Substitutions in a minibinder against a calcineurin-like phosphoesterase domain

The target is a bacterial calcineurin-like phosphoesterase domain-containing protein.

Target sequence: MRAALFADVHGKLLLPFKLADLYQRETGNKLDVILQCGDLGAYPQLESLDKATLRHAARDRDELGFHDDFVADKPAIRRFLETLGLRMLCVRGNHEDHNYLDQLEARYATQPMFPIDAYERVWMCKTGWPQHYRTEQES

Starting binder: MKKVPERFVKLLEEEGFKPPPGVPEPLKKIFKIAEENGIPAMFVDIDDEKIELWASSHKNFDKKKRKEIAKNALNLLQFLLS

Predicted structure:
């Protein structure tokens, strides 16, 4: 299994996919998966932003990349992601809209991961899945 | 292979893991873009237990942040292998 690992993306969601594409083109090696290791910046609406994120967004709109590029279906982005054929699997960090993610998580009660974007290429790990032993809910 | 190799966990936790010398010119673009955007990146082959590329340093992250990133990476990799 070959993987591309990223962290601290903070709303620059297209960038991991673009770097994975560049890696495959330049090396001839195929990737199986993209892994995002926390702080994705999954904010579907501007009203969901905390004060720290709003201060950054006033200077650098890249923090809004989930809202701008991954909530509404953009045909060029959809074609790129479909041609690339990779999924990004994410761990929930502190820099997310937790109400949005909790609502999605509830809809997928039996699945360990669930899609969060319009293209179903960005998947979030369920709360507590990697830390299941710490909740003491299962032997 | 059903477990994430322990050496990958250690490399993800350590400050100062540096890209291998002699990175091919085409791959330098990946490192440059990742570093300019403040996004740490790594490319790994789990079955061969090798790190192919390390696109950026974690020099701007403290040890706690790097351990958090490594823990999350381990959890995702282990989940995929289970």
């Amino acid at each position: 299994m070959r993987a591309a690992l990223f962290a601290d993306v903070h709303g620059k969601l297209l960038l991991p996919f673009k770097l994975a594409d560049l890696y495959q083109r330049e090396t001839g090696n195929k990737l199986d998966v993209i892994l995002q290791c926390g702080d994705l910046g999954a904010y579907p609406q501007l009203e969901s932003l905390d004060k720290a994120t709003l201060r950054h967004a006033a200077r650098d709109r890249d923090e809004l990349g989930f809202h701008d590029d991954f909530v509404a279906d953009k045909p060029a982005i959809r074609r790129f992601l479909e041609t690339l054929g990779l999924r990004m699997l994410c761990v929930r960090g502190n820099h997310e809209d937790h109400n949005y993610l909790d609502q999605l998580e509830a809809r997928y009660a039996t699945q360990p991961m669930f899609p969060i974007d319009a293209y179903e290429r960005v998947w979030m790990c369920k709360t507590g899945w990697p830390q299941h032993y710490r909740t003491e809910q299962e032997s | 292979m059903k477990k994430v190799p322990e050496r990958f966990v250690k490399l993800l936790e350590e400050e100062g893991f540096k890209p291998p010398p002699g990175v091919p010119e085409p791959l330098k673009k990946i490192f440059k873009i990742a570093e300019e955007n403040g996004i740490p990146a790594m490319f790994v082959d789990i079955d061969d237990e090798k790190i192919e590329l390390w696109a950026s340093s974690h020099k701007n992250f403290d040890k706690k942040k790097r351990k958090e990133i490594a823990k999350n990476a381990l959890n995702l990799l282990q989940f995929l292998l289970s």

All structures and changes in binding described here are computed predictions, not laboratory measurements.

What happens when the binder takes I39V and L80V? Its loop residue Ile39 touches the target's Phe6, Val9 and Lys12, and Leu80, in its third helix, touches the target's Met1, Val33, Leu35 and Leu89. The mutant outperforms the start in silico and becomes the incumbent. Val39 trades the target's Lys12 for Leu15, while Val80 only grazes the old partners. Smaller hydrophobic side chains may let the binder settle better, but neither substitution can be credited alone.

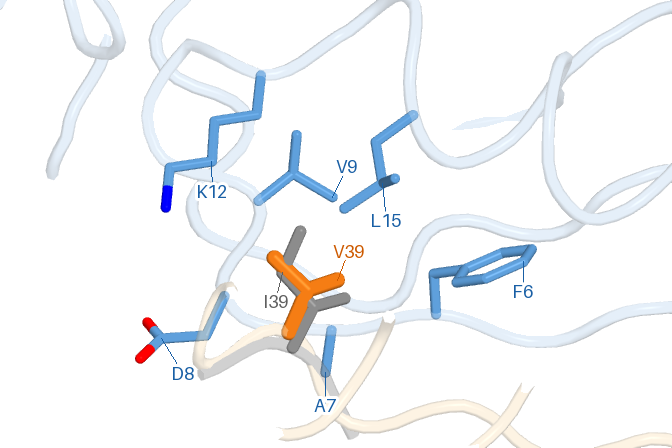
I39V beside the target's Phe6, Val9, Lys12 and Leu15, with the old side chain gray, the new one orange and target residues blue. The close-ups each come from a single predicted structure, whose polar contacts are dashed; the text goes by what most predictions agree on, which may be fewer bonds.

How do D45N, W54F and I69S fare on top of these? Asp45, on the binder's first strand, forms a salt bridge with the target's Arg2, Trp54 has no lasting target contact, and Ile69, in the third helix, rests on the target's Ala7. The trio is predicted to boost binding and is carried forward. Asn45 still lies against Arg2 without the salt bridge, Phe54 stays off the target, and Ser69 hardly reaches it. The binder's Phe17 and Phe61 now touch the target's Ala7, perhaps using room that Ile69 vacates.

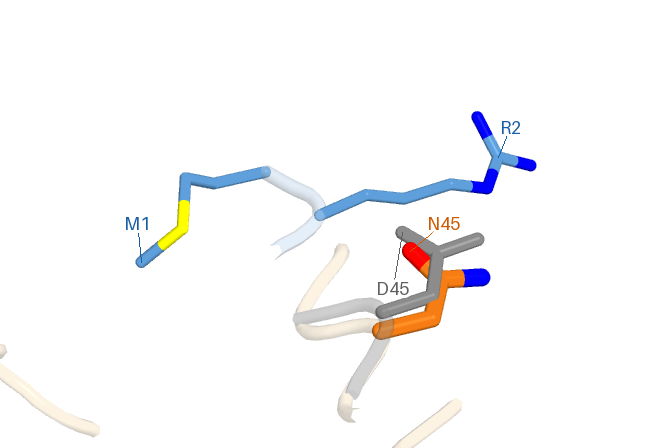
D45N beside the target's Met1 and Arg2.

What about F61Y, S69Y and L77F? Loop residue Phe61 touches the target's Ala7, Ser69 brushes Ala7 and Cys37, and Leu77 lies against Met1 and Leu35. This mutant underperforms the incumbent in silico. Tyr69 hydrogen-bonds to the target's Asp39 and Phe77 adds its Ala3 and Leu5, but Tyr61 loses contact. The larger side chains may crowd the interface despite their new partners.

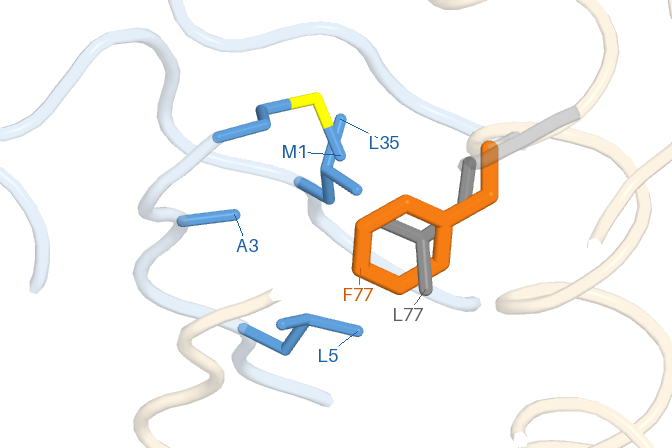
L77F with the target's Met1, Ala3, Leu5 and Leu35.

What follows from M1W, I30K and V39Q? The binder's Met1 has no regular partner, Ile30 in its second helix meets the target's Leu19, Leu22 and Tyr23, and Val39 meets Phe6, Val9 and Leu15. Binding is predicted to weaken sharply. No reliable complex emerges, so the new contacts are unknown. Placing charged and polar groups on two hydrophobic patches is a plausible cause.

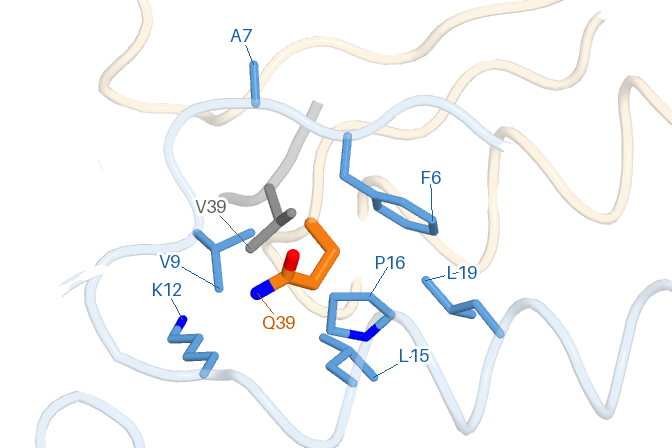
V39Q near the target's Phe6, Val9, Leu15 and Leu19.

Where do M42I, N45D and F79L lead? Strand residue Met42 pairs its backbone with the target's Leu5, Asn45 touches Arg2, and Phe79, in the third helix, sits against Pro112, Met113 and Trp129. The combination is predicted to diminish binding. Ile42 keeps the pairing and Asp45 regains the salt bridge, while Leu79 instead touches the target's Gln131, His132 and Tyr133. Losing the aromatic ring's hydrophobic seat may outweigh the restored charge pair.

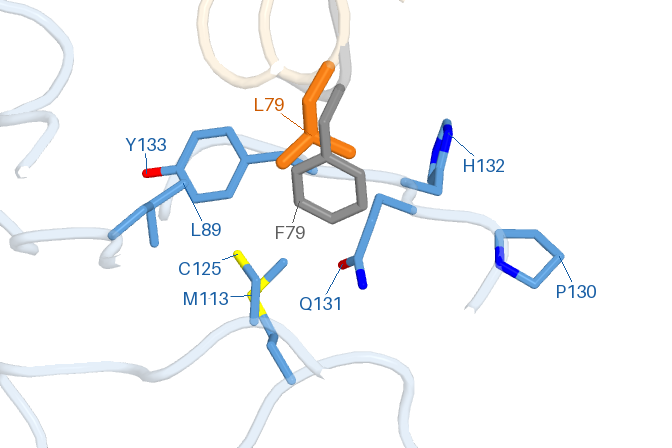
F79L with the target's Met113, Gln131, His132 and Tyr133.

How does the binder respond to F43L and A73R? Phe43, on the first strand, contacts the target's Ala4 and Tyr23, and Ala73, in the third helix, just reaches Leu5 and Cys37. In silico, the mutant underperforms by a wide margin. Leu43 keeps both partners and Arg73 presses on Leu5 and Cys37, but the binder's Phe17 loses the target's Leu5, Phe6 and Ala7. A long, charged arginine may displace that ring, though the smaller residue at 43 could also contribute.

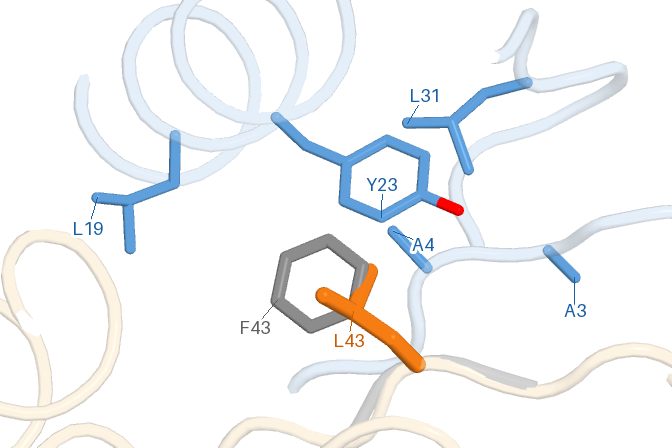
F43L with the target's Ala4, Leu19, Tyr23 and Leu31.

What do F61W and V80A do? Phe61 rests on the target's Ala7, and Val80 on its Val33. Together the substitutions are predicted to weaken binding. Trp61 adds a hydrogen bond to the target's Asp8, and Ala80 touches Met1 instead of Val33. Alanine may be too small for its hydrophobic site, or tryptophan too bulky for the loop.

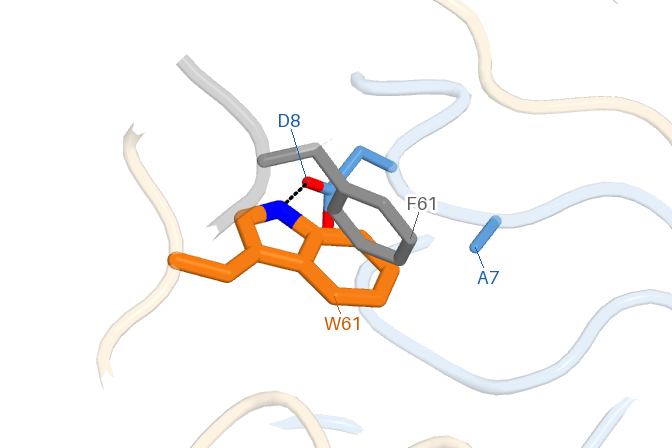
F61W beside the target's Ala7 and Asp8.

What is the effect of I30G with L76Y? Ile30 covers the target's Leu19, Leu22 and Tyr23, while Leu76, in the third helix, contacts Leu35 and Val91. The pair is predicted to diminish binding greatly. Tyr76 reaches further and hydrogen-bonds to the target's backbone at Cys90 and Val91, but Gly30 scarcely touches Leu19 and Leu22. Glycine probably leaves a gap and loosens the helix; as with lysine, the hydrophobic side chain at 30 is gone.

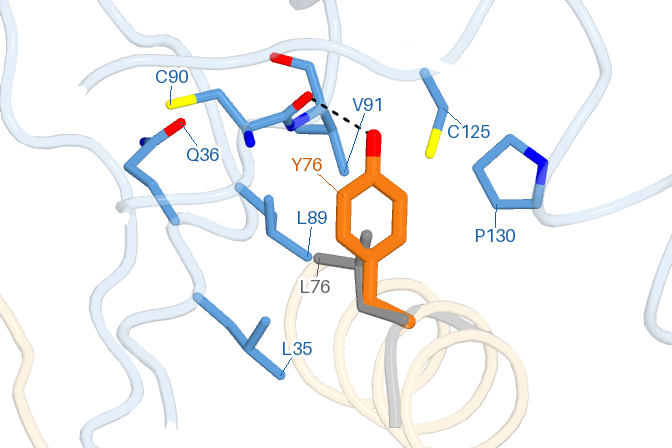
L76Y among the target's Leu35, Leu89, Cys90, Val91 and Pro130.

How do E13K, F17Y and I33L compare? Glu13 makes no steady contact, loop residue Phe17 nestles against the target's Leu5, Phe6, Ala7 and Cys37, and Ile33, in the second helix, touches Leu19. The mutant underperforms in silico. Lys13 hydrogen-bonds to the backbone of the target's Ser139 and Leu33 retains Leu19, but Tyr17 only skims its site. The added hydroxyl may fit poorly in these largely nonpolar surroundings.

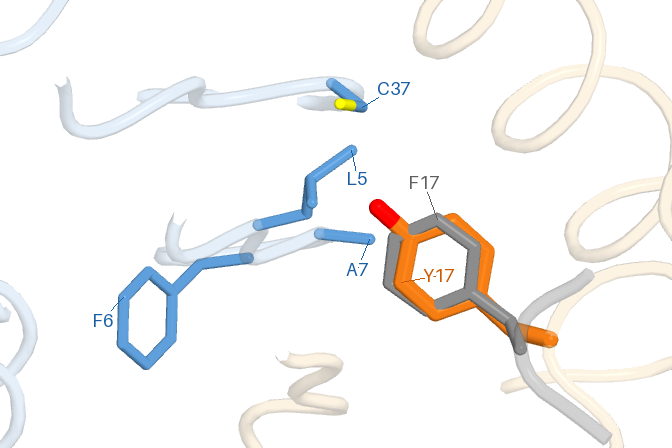
F17Y with the target's Leu5, Phe6, Ala7 and Cys37.

What comes of V39L, V44E and V80E? Val39 touches the target's Phe6, Val9 and Leu15, strand residue Val44 pairs with Ala3 and leans on Leu5, and Val80 meets Val33. These substitutions are predicted to weaken binding severely, and the model finds no trustworthy pose. Two glutamates in hydrophobic sites are the likeliest reason, although Leu39 cannot be judged separately.

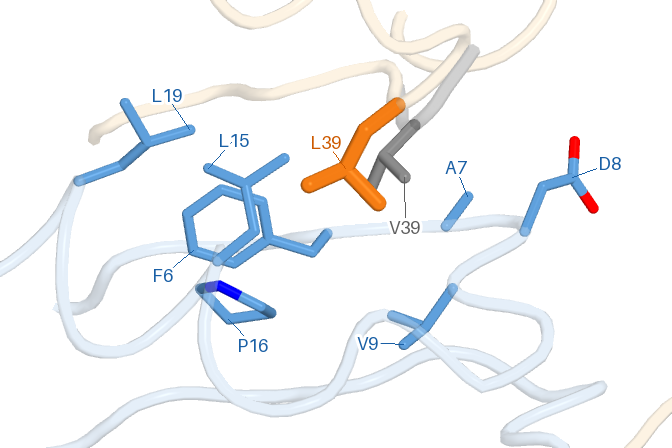
V39L near the target's Phe6, Val9, Leu15 and Leu19.

What if the substitutions are F17I, P26I and N75L? Phe17 lies along the target's Leu5 to Ala7 and Cys37, Pro26 in the second helix touches Glu26, and Asn75 in the third touches Pro130. The set is predicted to diminish binding. Ile26 adds the target's Leu22 and Leu75 keeps Pro130, but Ile17 has no lasting contact. Isoleucine seems to lack the reach of the ring.

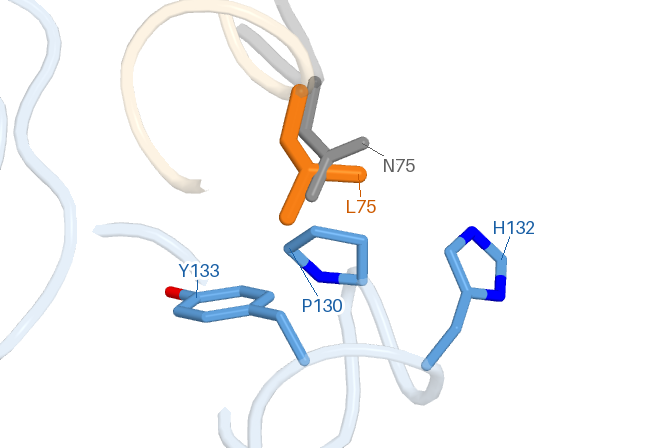
N75L with the target's Pro130, His132 and Tyr133.

How does a mutant with P40M, V44I and N75E perform? Pro40 and Val44 form backbone hydrogen bonds with the target's Ala7 and Ala3, respectively, and Asn75 rests on Pro130. It underperforms the incumbent in silico. Both backbone bonds survive, but Glu75 leaves Pro130 and only brushes the target's Thr127. The binder's Phe17 also loses the target's Phe6 and Ala7, suggesting that changes along the strand disturb neighboring packing.

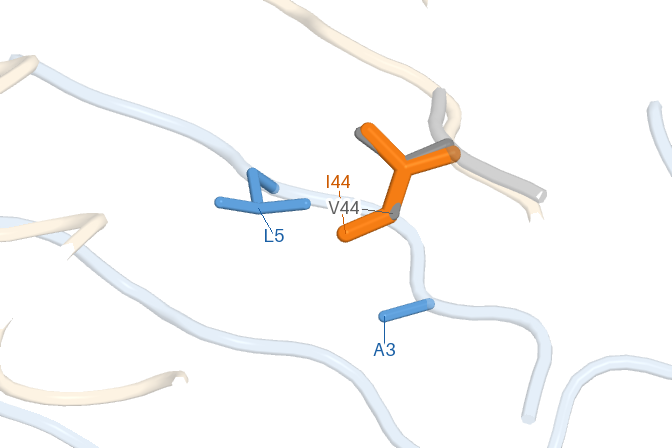
V44I beside the target's Ala3 and Leu5.

What do S69E and Q78E bring? Ser69 sits lightly by the target's Ala7 and Cys37, and Gln78, in the same helix, has no steady partner. Binding is predicted to weaken. Glu78 touches the target's Tyr133, while Glu69 fills in against Ala7 and Cys37, close to the negative Asp8. Repulsion may contribute, and so may bulk: as with Tyr69, the binder's residue 61 loses its contact with Ala7.

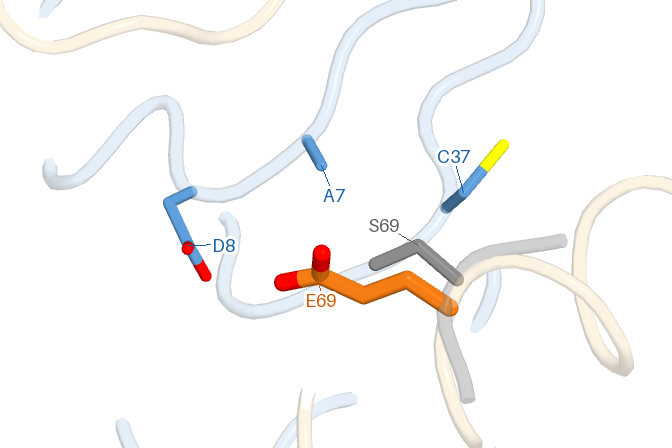
S69E with the target's Ala7, Asp8 and Cys37.

Where do M42V, F61W and K65H leave the binder? Met42 both pairs with and lies against the target's Leu5, Phe61 touches Ala7, and Lys65, in the third helix, forms a salt bridge with Asp8. The mutant underperforms in silico. Val42 retains only the backbone bond, Trp61 keeps Ala7, and His65 hardly reaches Asp8. The lost charge pair and thinner packing, including contacts shed by the binder's Phe17, probably share the blame.

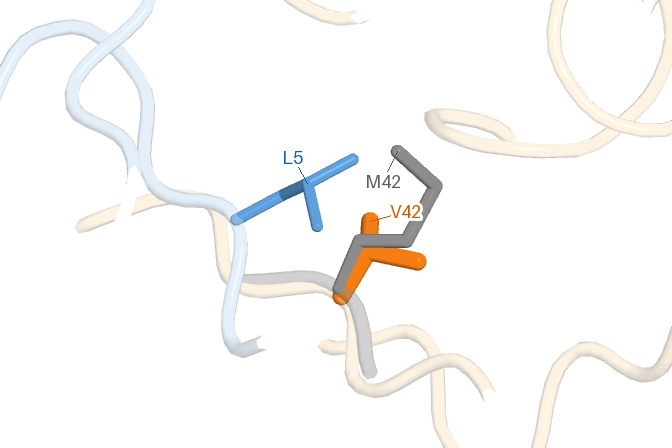
M42V beside the target's Leu5.

What results from E6D, N75D and L81Q? Glu6, in the first helix, has no steady target contact, Asn75 touches the target's Pro130, and Leu81, near the binder's end, touches the target's Met1. Predicted binding is essentially unchanged, so the incumbent stays. Asp75 gains a salt bridge with the target's Arg134, Gln81 still touches Met1, and Asp6 remains clear. These positions may tolerate polar residues, or a gain and a loss may cancel.

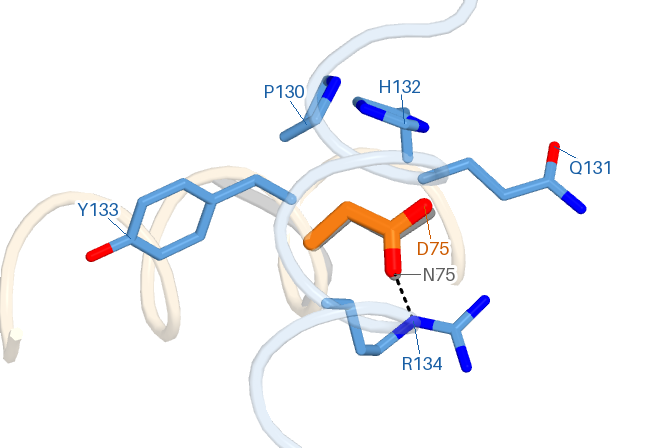
N75D with the target's Pro130, His132, Tyr133 and Arg134.

And what of E6D, F17I and I33V? Glu6 lacks a partner, Phe17 contacts the target's Leu5, Phe6, Ala7 and Cys37, and Ile33 contacts Leu19. This combination is predicted to diminish binding. Asp6 stays off the target and Val33 adds its Leu15, but Ile17 again loses contact. Every mutant replacing Phe17 loosens that packing and underperforms in silico, which points to the ring's importance, though none isolates it.

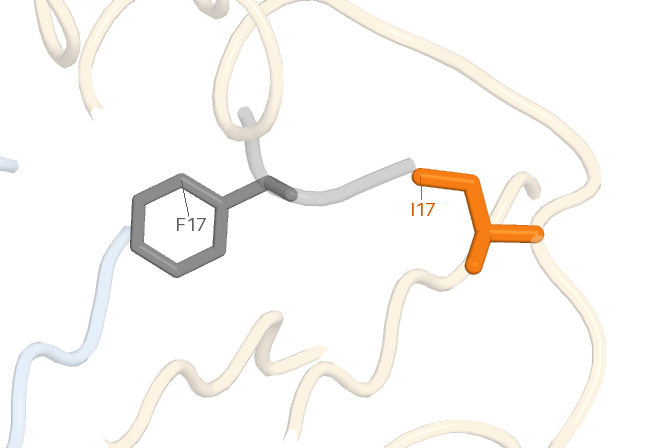
F17I with the old binder laid onto the new pose, where no target residue is close enough to be drawn.

The best design overall carries I39V, L80V, D45N, W54F and I69S. It far outperforms the start in silico, and its interface is predicted with confidence.

Final binder: MKKVPERFVKLLEEEGFKPPPGVPEPLKKIFKIAEENGVPAMFVNIDDEKIELFASSHKNFDKKKRKESAKNALNLLQFVLS

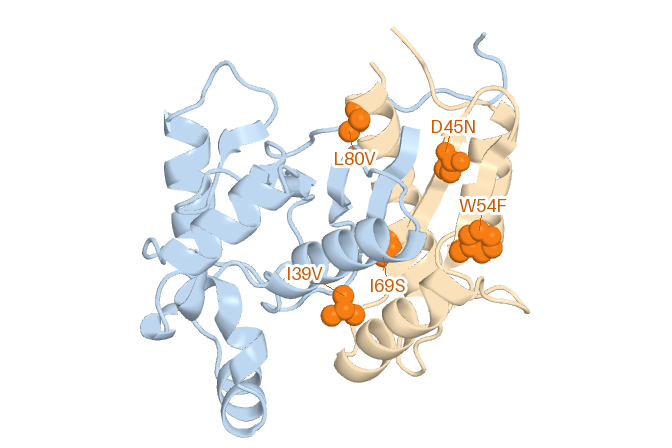
The final complex, with the target pale blue, the binder pale orange and side chains that differ from the start shown as orange spheres.

The predictions favor a binder whose residues 40 to 46 pair by backbone hydrogen bonds with the target's Met1 to Ala7, supported by hydrophobic Met42, Phe43 and Val44. On one side, the binder's Ile30, Ile33 and Val39 cover the nonpolar face around the target's Leu15, Leu19 and Tyr23. On the other, its Leu76, Leu77, Phe79 and Val80 meet the patch containing the target's Val33, Leu35, Val91 and Trp129. Near the target's Ala7 and Asp8, the favored binder has phenylalanines at 17 and 61, a lysine at 65 and small residues at 69 and 73.

Since all substitutions come in groups, individual preferences remain inferences. The predictions argue against charges at binder positions 30, 44, 73 and 80, glycine at 30, and bulk or negative charge at 69. They also suggest that an added hydrogen bond or salt bridge seldom makes up for lost hydrophobic packing.